Designing a minibinder against phosphocarrier protein NPr

The target was the phosphocarrier protein NPr from Enterobacterales.

Target sequence: MIKETLTLNNKTGLHARPASAIAKIVGKCQSKVEFISRDKVIKGKSVIGLMTAGITGGAKVEVICEGTDEEAVFLEIKALFNAGFGEE

Starting binder sequence: SDDDDDDEYKKVIEKVIEALDEALLAFFAAPDDEISPEQREKIEKTAKEIEKLVEKLEEALEKADDDEREELKMIIKNLKELIEVLEEYISN

Co-folded model of the target and the binder:
Amino acid sequence: MIKETLTLNNKTGLHARPASAIAKIVGKCQSKVEFISRDKVIKGKSVIGLMTAGITGGAKVEVICEGTDEEAVFLEIKALFNAGFGEE
Amino acid sequence: SDDDDDDEYKKVIEKVIEALDEALLAFFAAPDDEISPEQREKIEKTAKEIEKLVEKLEEALEKADDDEREELKMIIKNLKELIEVLEEYISN
């Protein structure tokens, strides 16, 4: 199990386009993925849940990955967060 | 609220999320190389169901007290963006 806090580095927050990018990774993986923000647990496979969670730019989000590919999945998600989902 | 009204729109969202999550996940996880007519139809139906959810949330917004209004506005805006994402995907 990987449990790490990431910072959302884009200005626009976790809206539909970033949420869709996460779902593309999580939808192909074997691991269970969850996000925790402000004590709310969000299923990583839920595009609507991710984008309606009210996660703003600069927010700290806890990411939990548990499964046979948990390390690879986490590194892909971390790269998205670090790149700011390709947004300024 | 003094009763369940404060959570009513959240319960509607949860039920819609559960119904749509499998379709959205299957859509985003699918290979990008080709969209079959069947997959295109499913995406279009999903977008229409999100539009219906938006209409219901806009009705709830008219009835919402001040505390609920800002959250509902945010949710509606994000759902409209999701419709745009789905439509862009089937156009390309």

All structures and binding outcomes here were predicted by computer rather than measured.

The first mutant was Leu20Val/Pro31Lys. Binder Leu20 lay against target Ile48, while Pro31 sat in a loop without lasting target contact. Predicted affinity rose, and this mutant became the parent. Val20 still met Ile48, and binder Ile50 joined it, perhaps because the shorter side chain let the helices settle differently. Lys31 stayed clear of the target, but neither edit could be credited alone.

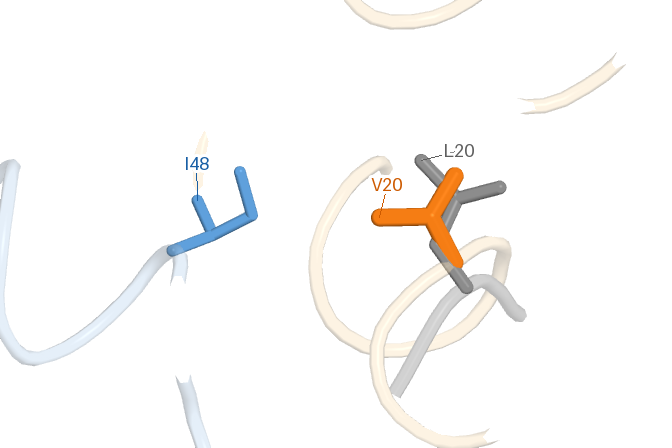
Leu20Val beside target Ile48, with the old side chain gray, the new one orange and the target's residues blue. Dashes in these pictures mark polar contacts in a single prediction; some don't hold up in repeat predictions, and the text doesn't count them.

In Phe28Leu/Leu82Trp, the original phenylalanine on helix 1 covered target Ser20, Ala23 and Val47, and the leucine on helix 3 touched target Met51. The mutant ranked far worse, and no reliable complex was predicted. Leucine may have underfilled one site, or tryptophan overfilled the other.

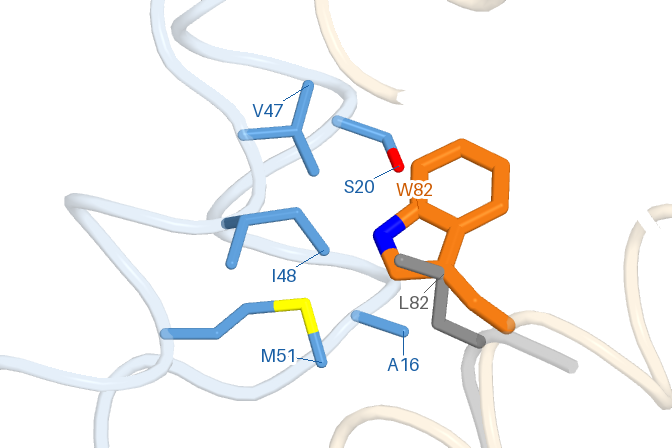
Leu82Trp with target Ala16, Ser20, Val47, Ile48 and Met51.

Asp21Glu/Leu24Pro altered two helix 1 residues: Asp21 hydrogen-bonded to target Ser46, and Leu24 rested on target Val47 and Ile48. Predicted affinity fell steeply, leaving the binder's placement uncertain. Proline lacks the amide hydrogen a helix needs and probably distorted this one, obscuring any effect of the longer acid.

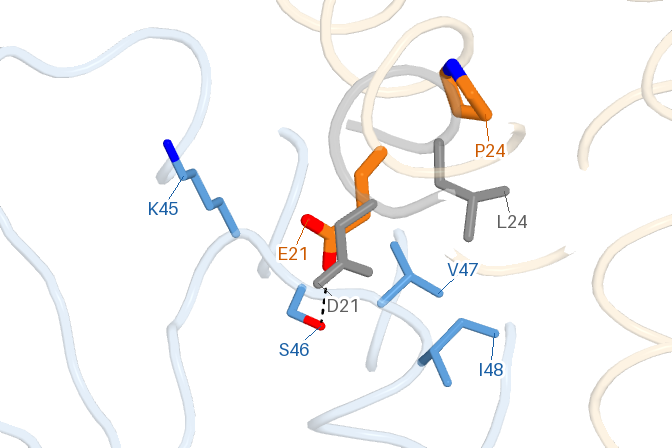
Asp21Glu and Leu24Pro near target Lys45, Ser46, Val47 and Ile48.

Leu24Glu/Glu71Asp replaced the same leucine and shortened a helix 3 glutamate that formed salt bridges with target Arg38 and Lys40. The pair was predicted to be strongly deleterious, with no dependable binding mode. Burying a carboxylate against the nonpolar Val47 and Ile48 of the target would be costly, making Glu24 the likelier cause.

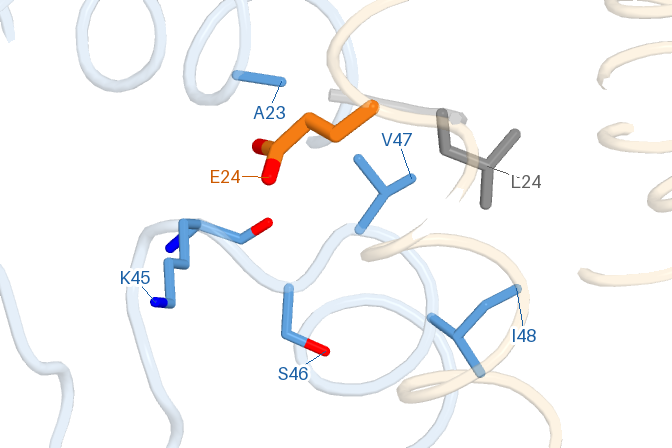
Leu24Glu, overlaid on the parent's pose, with target Val47 and Ile48.

Glu71Arg/Ile75Phe reversed the charge of that glutamate and enlarged a helix 3 residue touching target Thr52. The combination was predicted to be neutral, and the parent was retained. Arg71 made no persistent contact, while Phe75 reached target Met51 as well as Thr52. Either the salt bridges mattered little or the added packing offset their loss.

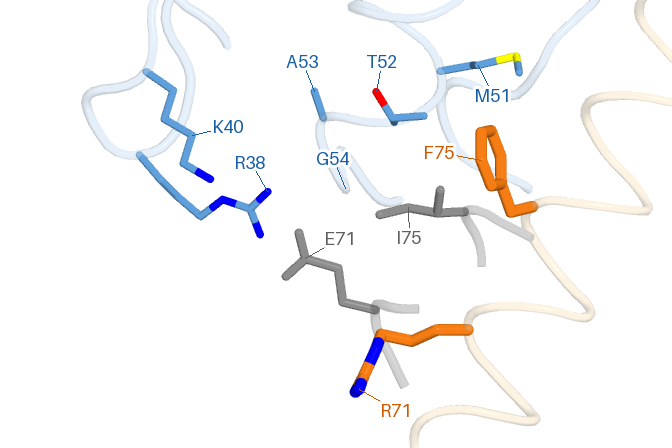
Ile75Phe and Glu71Arg with target Arg38, Lys40, Met51 and Thr52.

Leu25Asp/Glu71Arg paired the same reversal with an edit on helix 1, where Leu25 contacted target Ala23, Gly27 and Lys45. This mutant ranked worse. Asp25 only grazed Lys45, the binder shifted, and its Phe28 left target Ser20 and Val47. Since Arg71 had been tolerated alongside Phe75, the loss of leucine's nonpolar surface was the more plausible explanation.

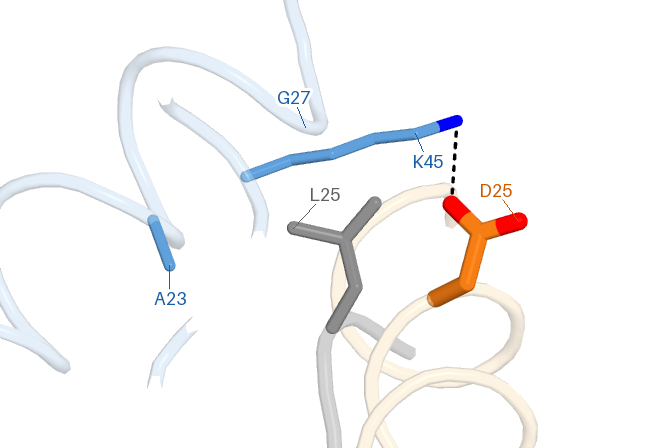
Leu25Asp with target Ala23, Gly27 and Lys45.

Glu14Leu/Asp21Gln changed a helix 1 glutamate with no regular target contact and the aspartate bonded to target Ser46. Predicted affinity dropped sharply, and the model found no convincing arrangement. Glutamine is longer and uncharged, and may have been unable to reproduce the aspartate's hydrogen bond.

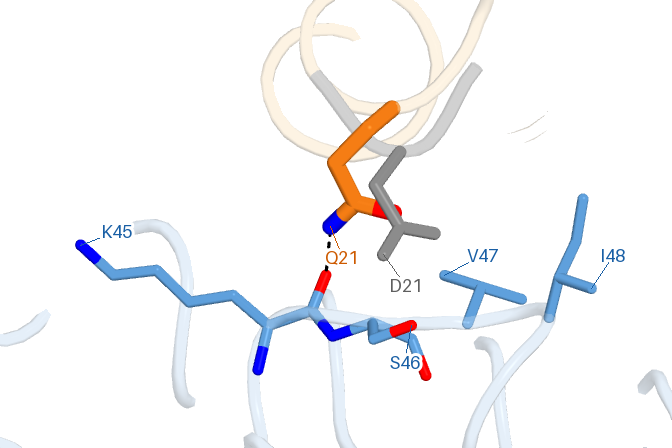
Asp21Gln near target Lys45, Ser46, Val47 and Ile48.

Leu25Arg/Leu79Arg put arginines in place of leucines touching target Ala23, Gly27 and Lys45 from helix 1 and target Thr52 from helix 3. The result ranked much worse and could not be placed reliably on the target. Both edits brought charge into packed positions, and Arg25 may also have been repelled by Lys45.

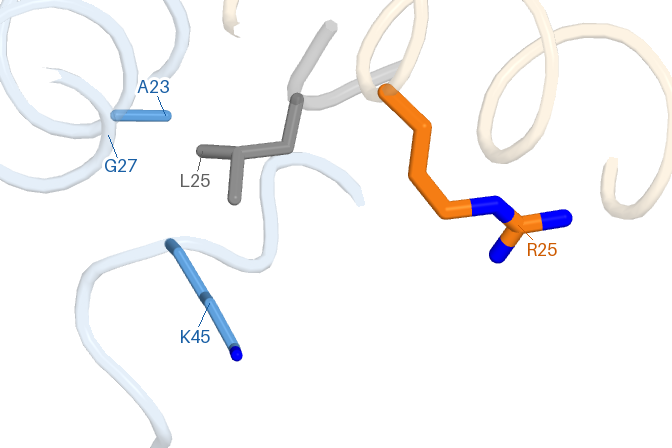
Leu25Arg with target Ala23, Gly27 and Lys45.

Ile17Val/Phe28Ile trimmed two helix 1 side chains, the first on target Ile48 and the second on target Ser20, Ala23 and Val47. The edits were predicted to be deleterious. Val17 kept its contact, whereas Ile28 touched target Ser20 and Lys24 but neither Ala23 nor Val47. A smaller, branched side chain apparently could not span the surface covered by the ring.

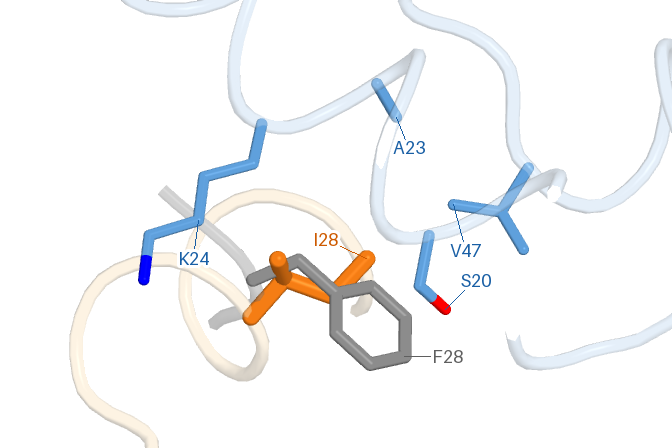
Phe28Ile with target Ser20, Ala23, Lys24 and Val47.

Ile17Glu/Val85Ile again replaced the isoleucine on target Ile48, along with a helix 3 valine that had no stable contact in the parent. The mutant ranked better and became the new parent. Glu17 still lay on Ile48, presumably through its methylene groups with the charge exposed to water, and Ile85 brushed target Ala16. These small differences did not clearly explain the gain.

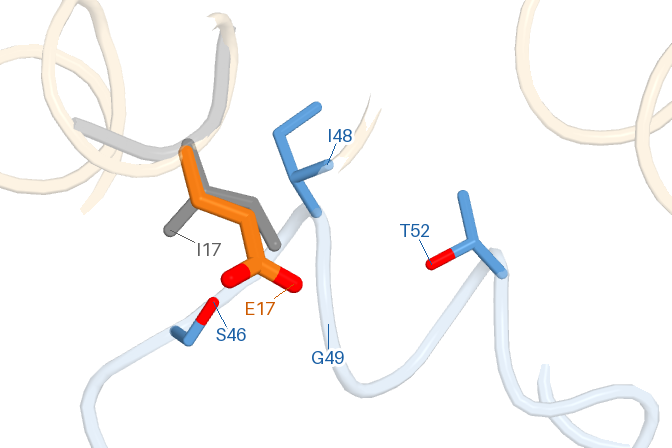
Ile17Glu with target Ser46, Ile48, Gly49 and Thr52.

Leu25Asn/Thr46Ala exchanged the leucine on target Ala23, Gly27 and Lys45 and a helix 2 threonine outside the interface. Predicted affinity fell. Asn25 retained only Lys45, and binder Asp21 lost hydrogen bonds to the backbone of target Val47 and Ile48. As with aspartate, a short polar residue at position 25 seemed to support helix 1 less well.

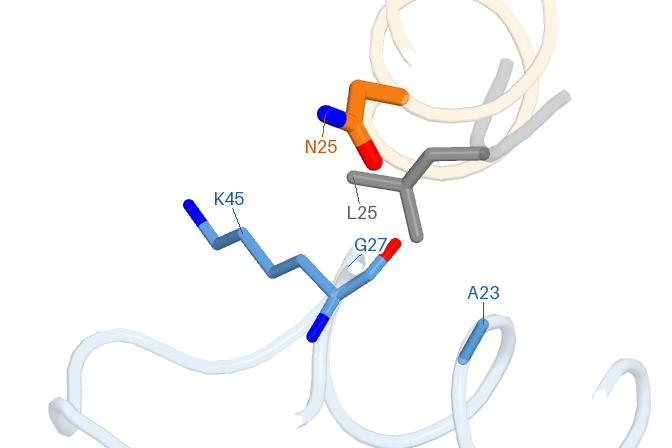
Leu25Asn with target Ala23, Gly27 and Lys45.

Tyr9Gln/Glu18Arg changed two helix 1 residues, neither in sustained contact with the target. The pair was predicted to be highly deleterious. The new residues made no lasting contacts either, but binder Asp21 and Leu24 no longer packed against target Ile48, and binder Ile13 left target Thr52. The effect was presumably indirect, perhaps through the binder's fold or charge.

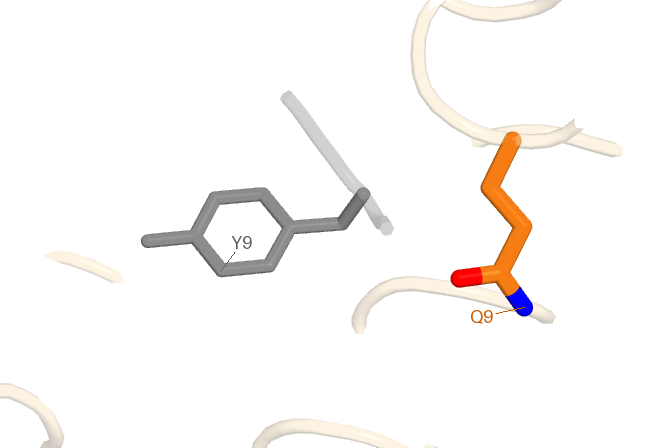
Tyr9Gln, with the parent overlaid on the mutant's pose and no target residue near enough to show.

Leu25Asn/Ile35Pro again removed the leucine on target Ala23, Gly27 and Lys45, this time with a loop isoleucine outside the interface. It ranked far worse and gave no trustworthy complex. The decline exceeded that of Leu25Asn/Thr46Ala, suggesting that proline added a penalty by constraining the loop.

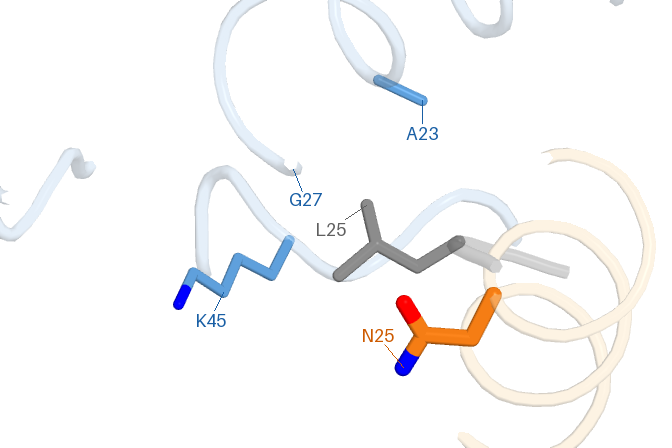
Leu25Asn, overlaid on the parent's pose, with target Ala23, Gly27 and Lys45.

In Phe28Met/Glu81Tyr, the outgoing phenylalanine touched target Ser20 and Val47, while the helix 3 glutamate hydrogen-bonded to target His15 and lay against Ala16. Predicted affinity fell greatly, with no well-defined binding mode. Flexible methionine lacks the ring's flat face and tyrosine lacks the carboxylate, so either could have been responsible.

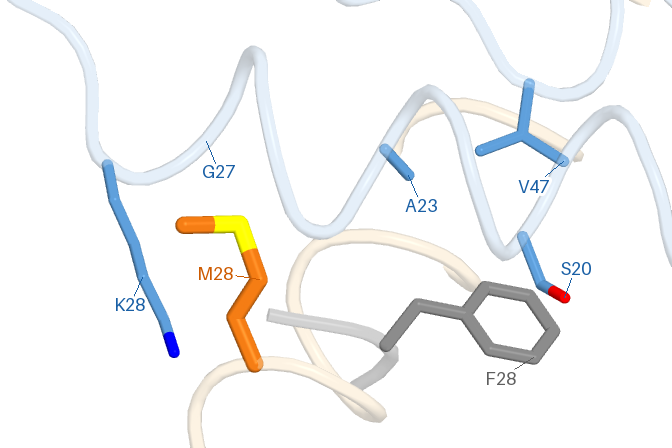
Phe28Met, overlaid on the parent's pose, with target Ser20, Ala23 and Val47.

Leu53Phe/Ala60Leu enlarged two helix 2 residues: Leu53 had only slight contact with target Ile48, and Ala60 had nothing persistent. The edits were predicted to be beneficial and were carried into the parent. Neither new residue engaged the target consistently, yet binder Val16 gained contact with target Ile48, Leu79 with target Met51, and Glu81 with target His15. The larger side chains may have repacked the binder's core and adjusted helices 1 and 3.

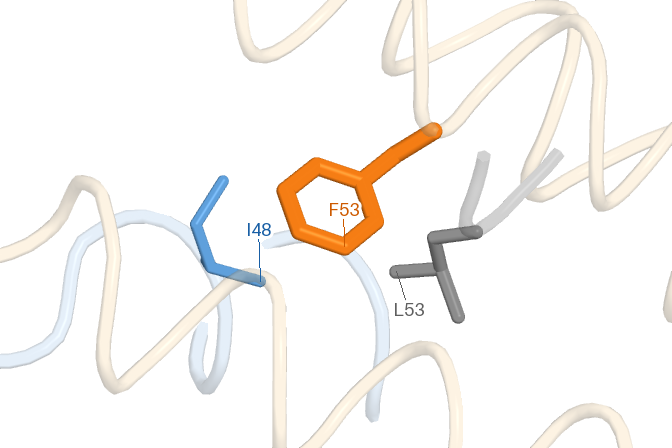
Leu53Phe near target Ile48.

Phe28Glu/Ile85Glu replaced the ring on target Ser20, Ala23 and Val47 and the isoleucine now resting on target Ala16 and Arg17. The mutant ranked much worse, and its position on the target was unresolved. Any attraction between Glu85 and Arg17 was probably outweighed by lost nonpolar packing and the cost of burying Glu28.

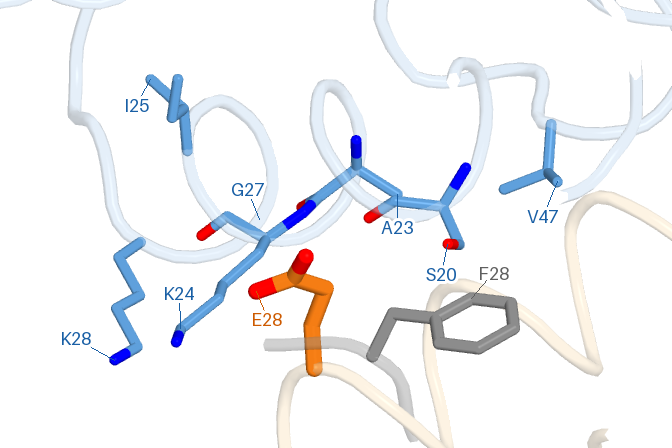
Phe28Glu, overlaid on the parent's pose, with target Ser20, Ala23 and Val47.

Phe28Asn/Glu81Tyr removed the same ring along with Glu81, which in this parent hydrogen-bonded to target His15 and the backbone of Ala16 and Arg17. Predicted affinity dropped heavily, and no credible complex emerged. Asparagine offers little nonpolar surface, and tyrosine seemed unlikely to accept all those bonds. Tyr81 was only tested alongside a replacement of Phe28, so its own cost remained unknown.

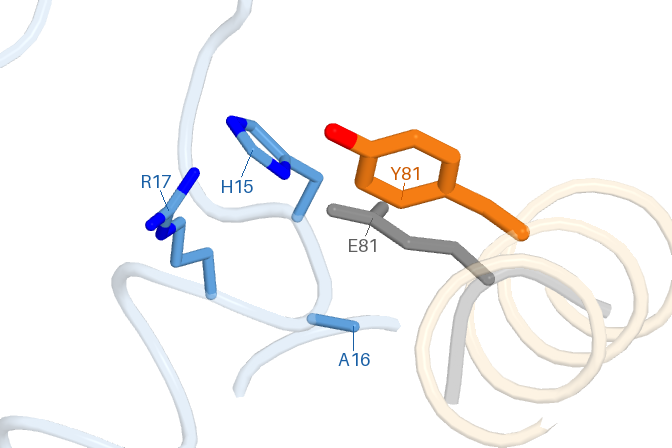
Glu81Tyr with target His15, Ala16 and Arg17.

Ile13Arg/Asp21Gln changed a helix 1 isoleucine on target Thr52 and the aspartate bonded to target Ser46 and the backbone of Val47 and Ile48. This was predicted to be strongly deleterious. Arg13 scarcely reached Thr52, and Gln21 lay against target Lys45 with none of those hydrogen bonds. All three mutants lacking Asp21 fared poorly, suggesting that its short reach suited the site, although each carried a second edit.

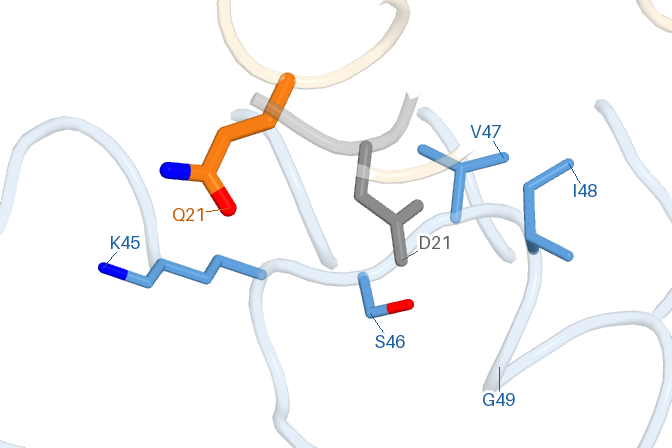
Asp21Gln with target Lys45, Ser46, Val47 and Ile48.

The best design was therefore the parent carrying Ile17Glu/Leu20Val/Pro31Lys/Leu53Phe/Ala60Leu/Val85Ile. It ranked far better than the starting binder, and its interface was predicted with confidence.

Final binder sequence: SDDDDDDEYKKVIEKVEEAVDEALLAFFAAKDDEISPEQREKIEKTAKEIEKFVEKLEELLEKADDDEREELKMIIKNLKELIEILEEYISN

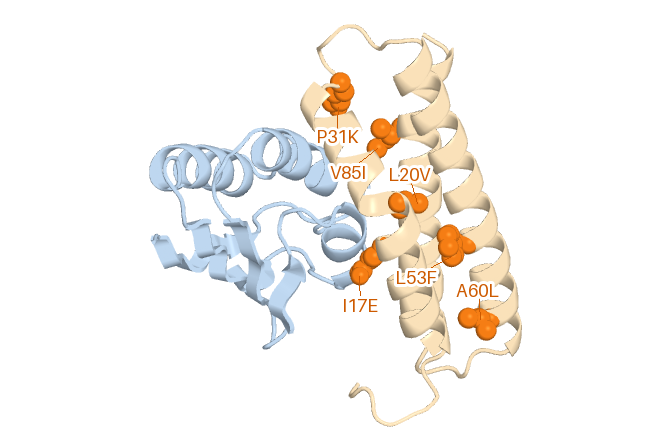
The final complex, with the target pale blue, the binder pale orange and side chains that differ from the start as orange spheres.

Against NPr, the predictions favor nonpolar packing from helices 1 and 3, anchored by two acidic residues. On helix 1, binder Val16, Val20 and Leu24 surround target Ile48, Leu25 covers target Ala23, Gly27 and Lys45, and the aromatic Phe28 spans target Ser20, Ala23 and Val47. On helix 3, hydrophobic residues at 75, 79 and 82 cover target Met51 and Thr52, while Ile85 meets target Ala16 and Arg17. Binder Asp21 and Glu81 accept hydrogen bonds from the target at Ser46 to Ile48 and His15 to Arg17, respectively. Glutamate is accommodated at binder position 17, and larger hydrophobic residues at 53 and 60 are favored as a pair.

The predictions disfavor polar or charged residues at binder positions 24 and 25, smaller or nonaromatic residues at 28, longer side chains at 21, and proline in helix 1. Because every mutant carried two edits, these preferences are inferences, firmest at positions 21, 25 and 28, where several substitutions agreed.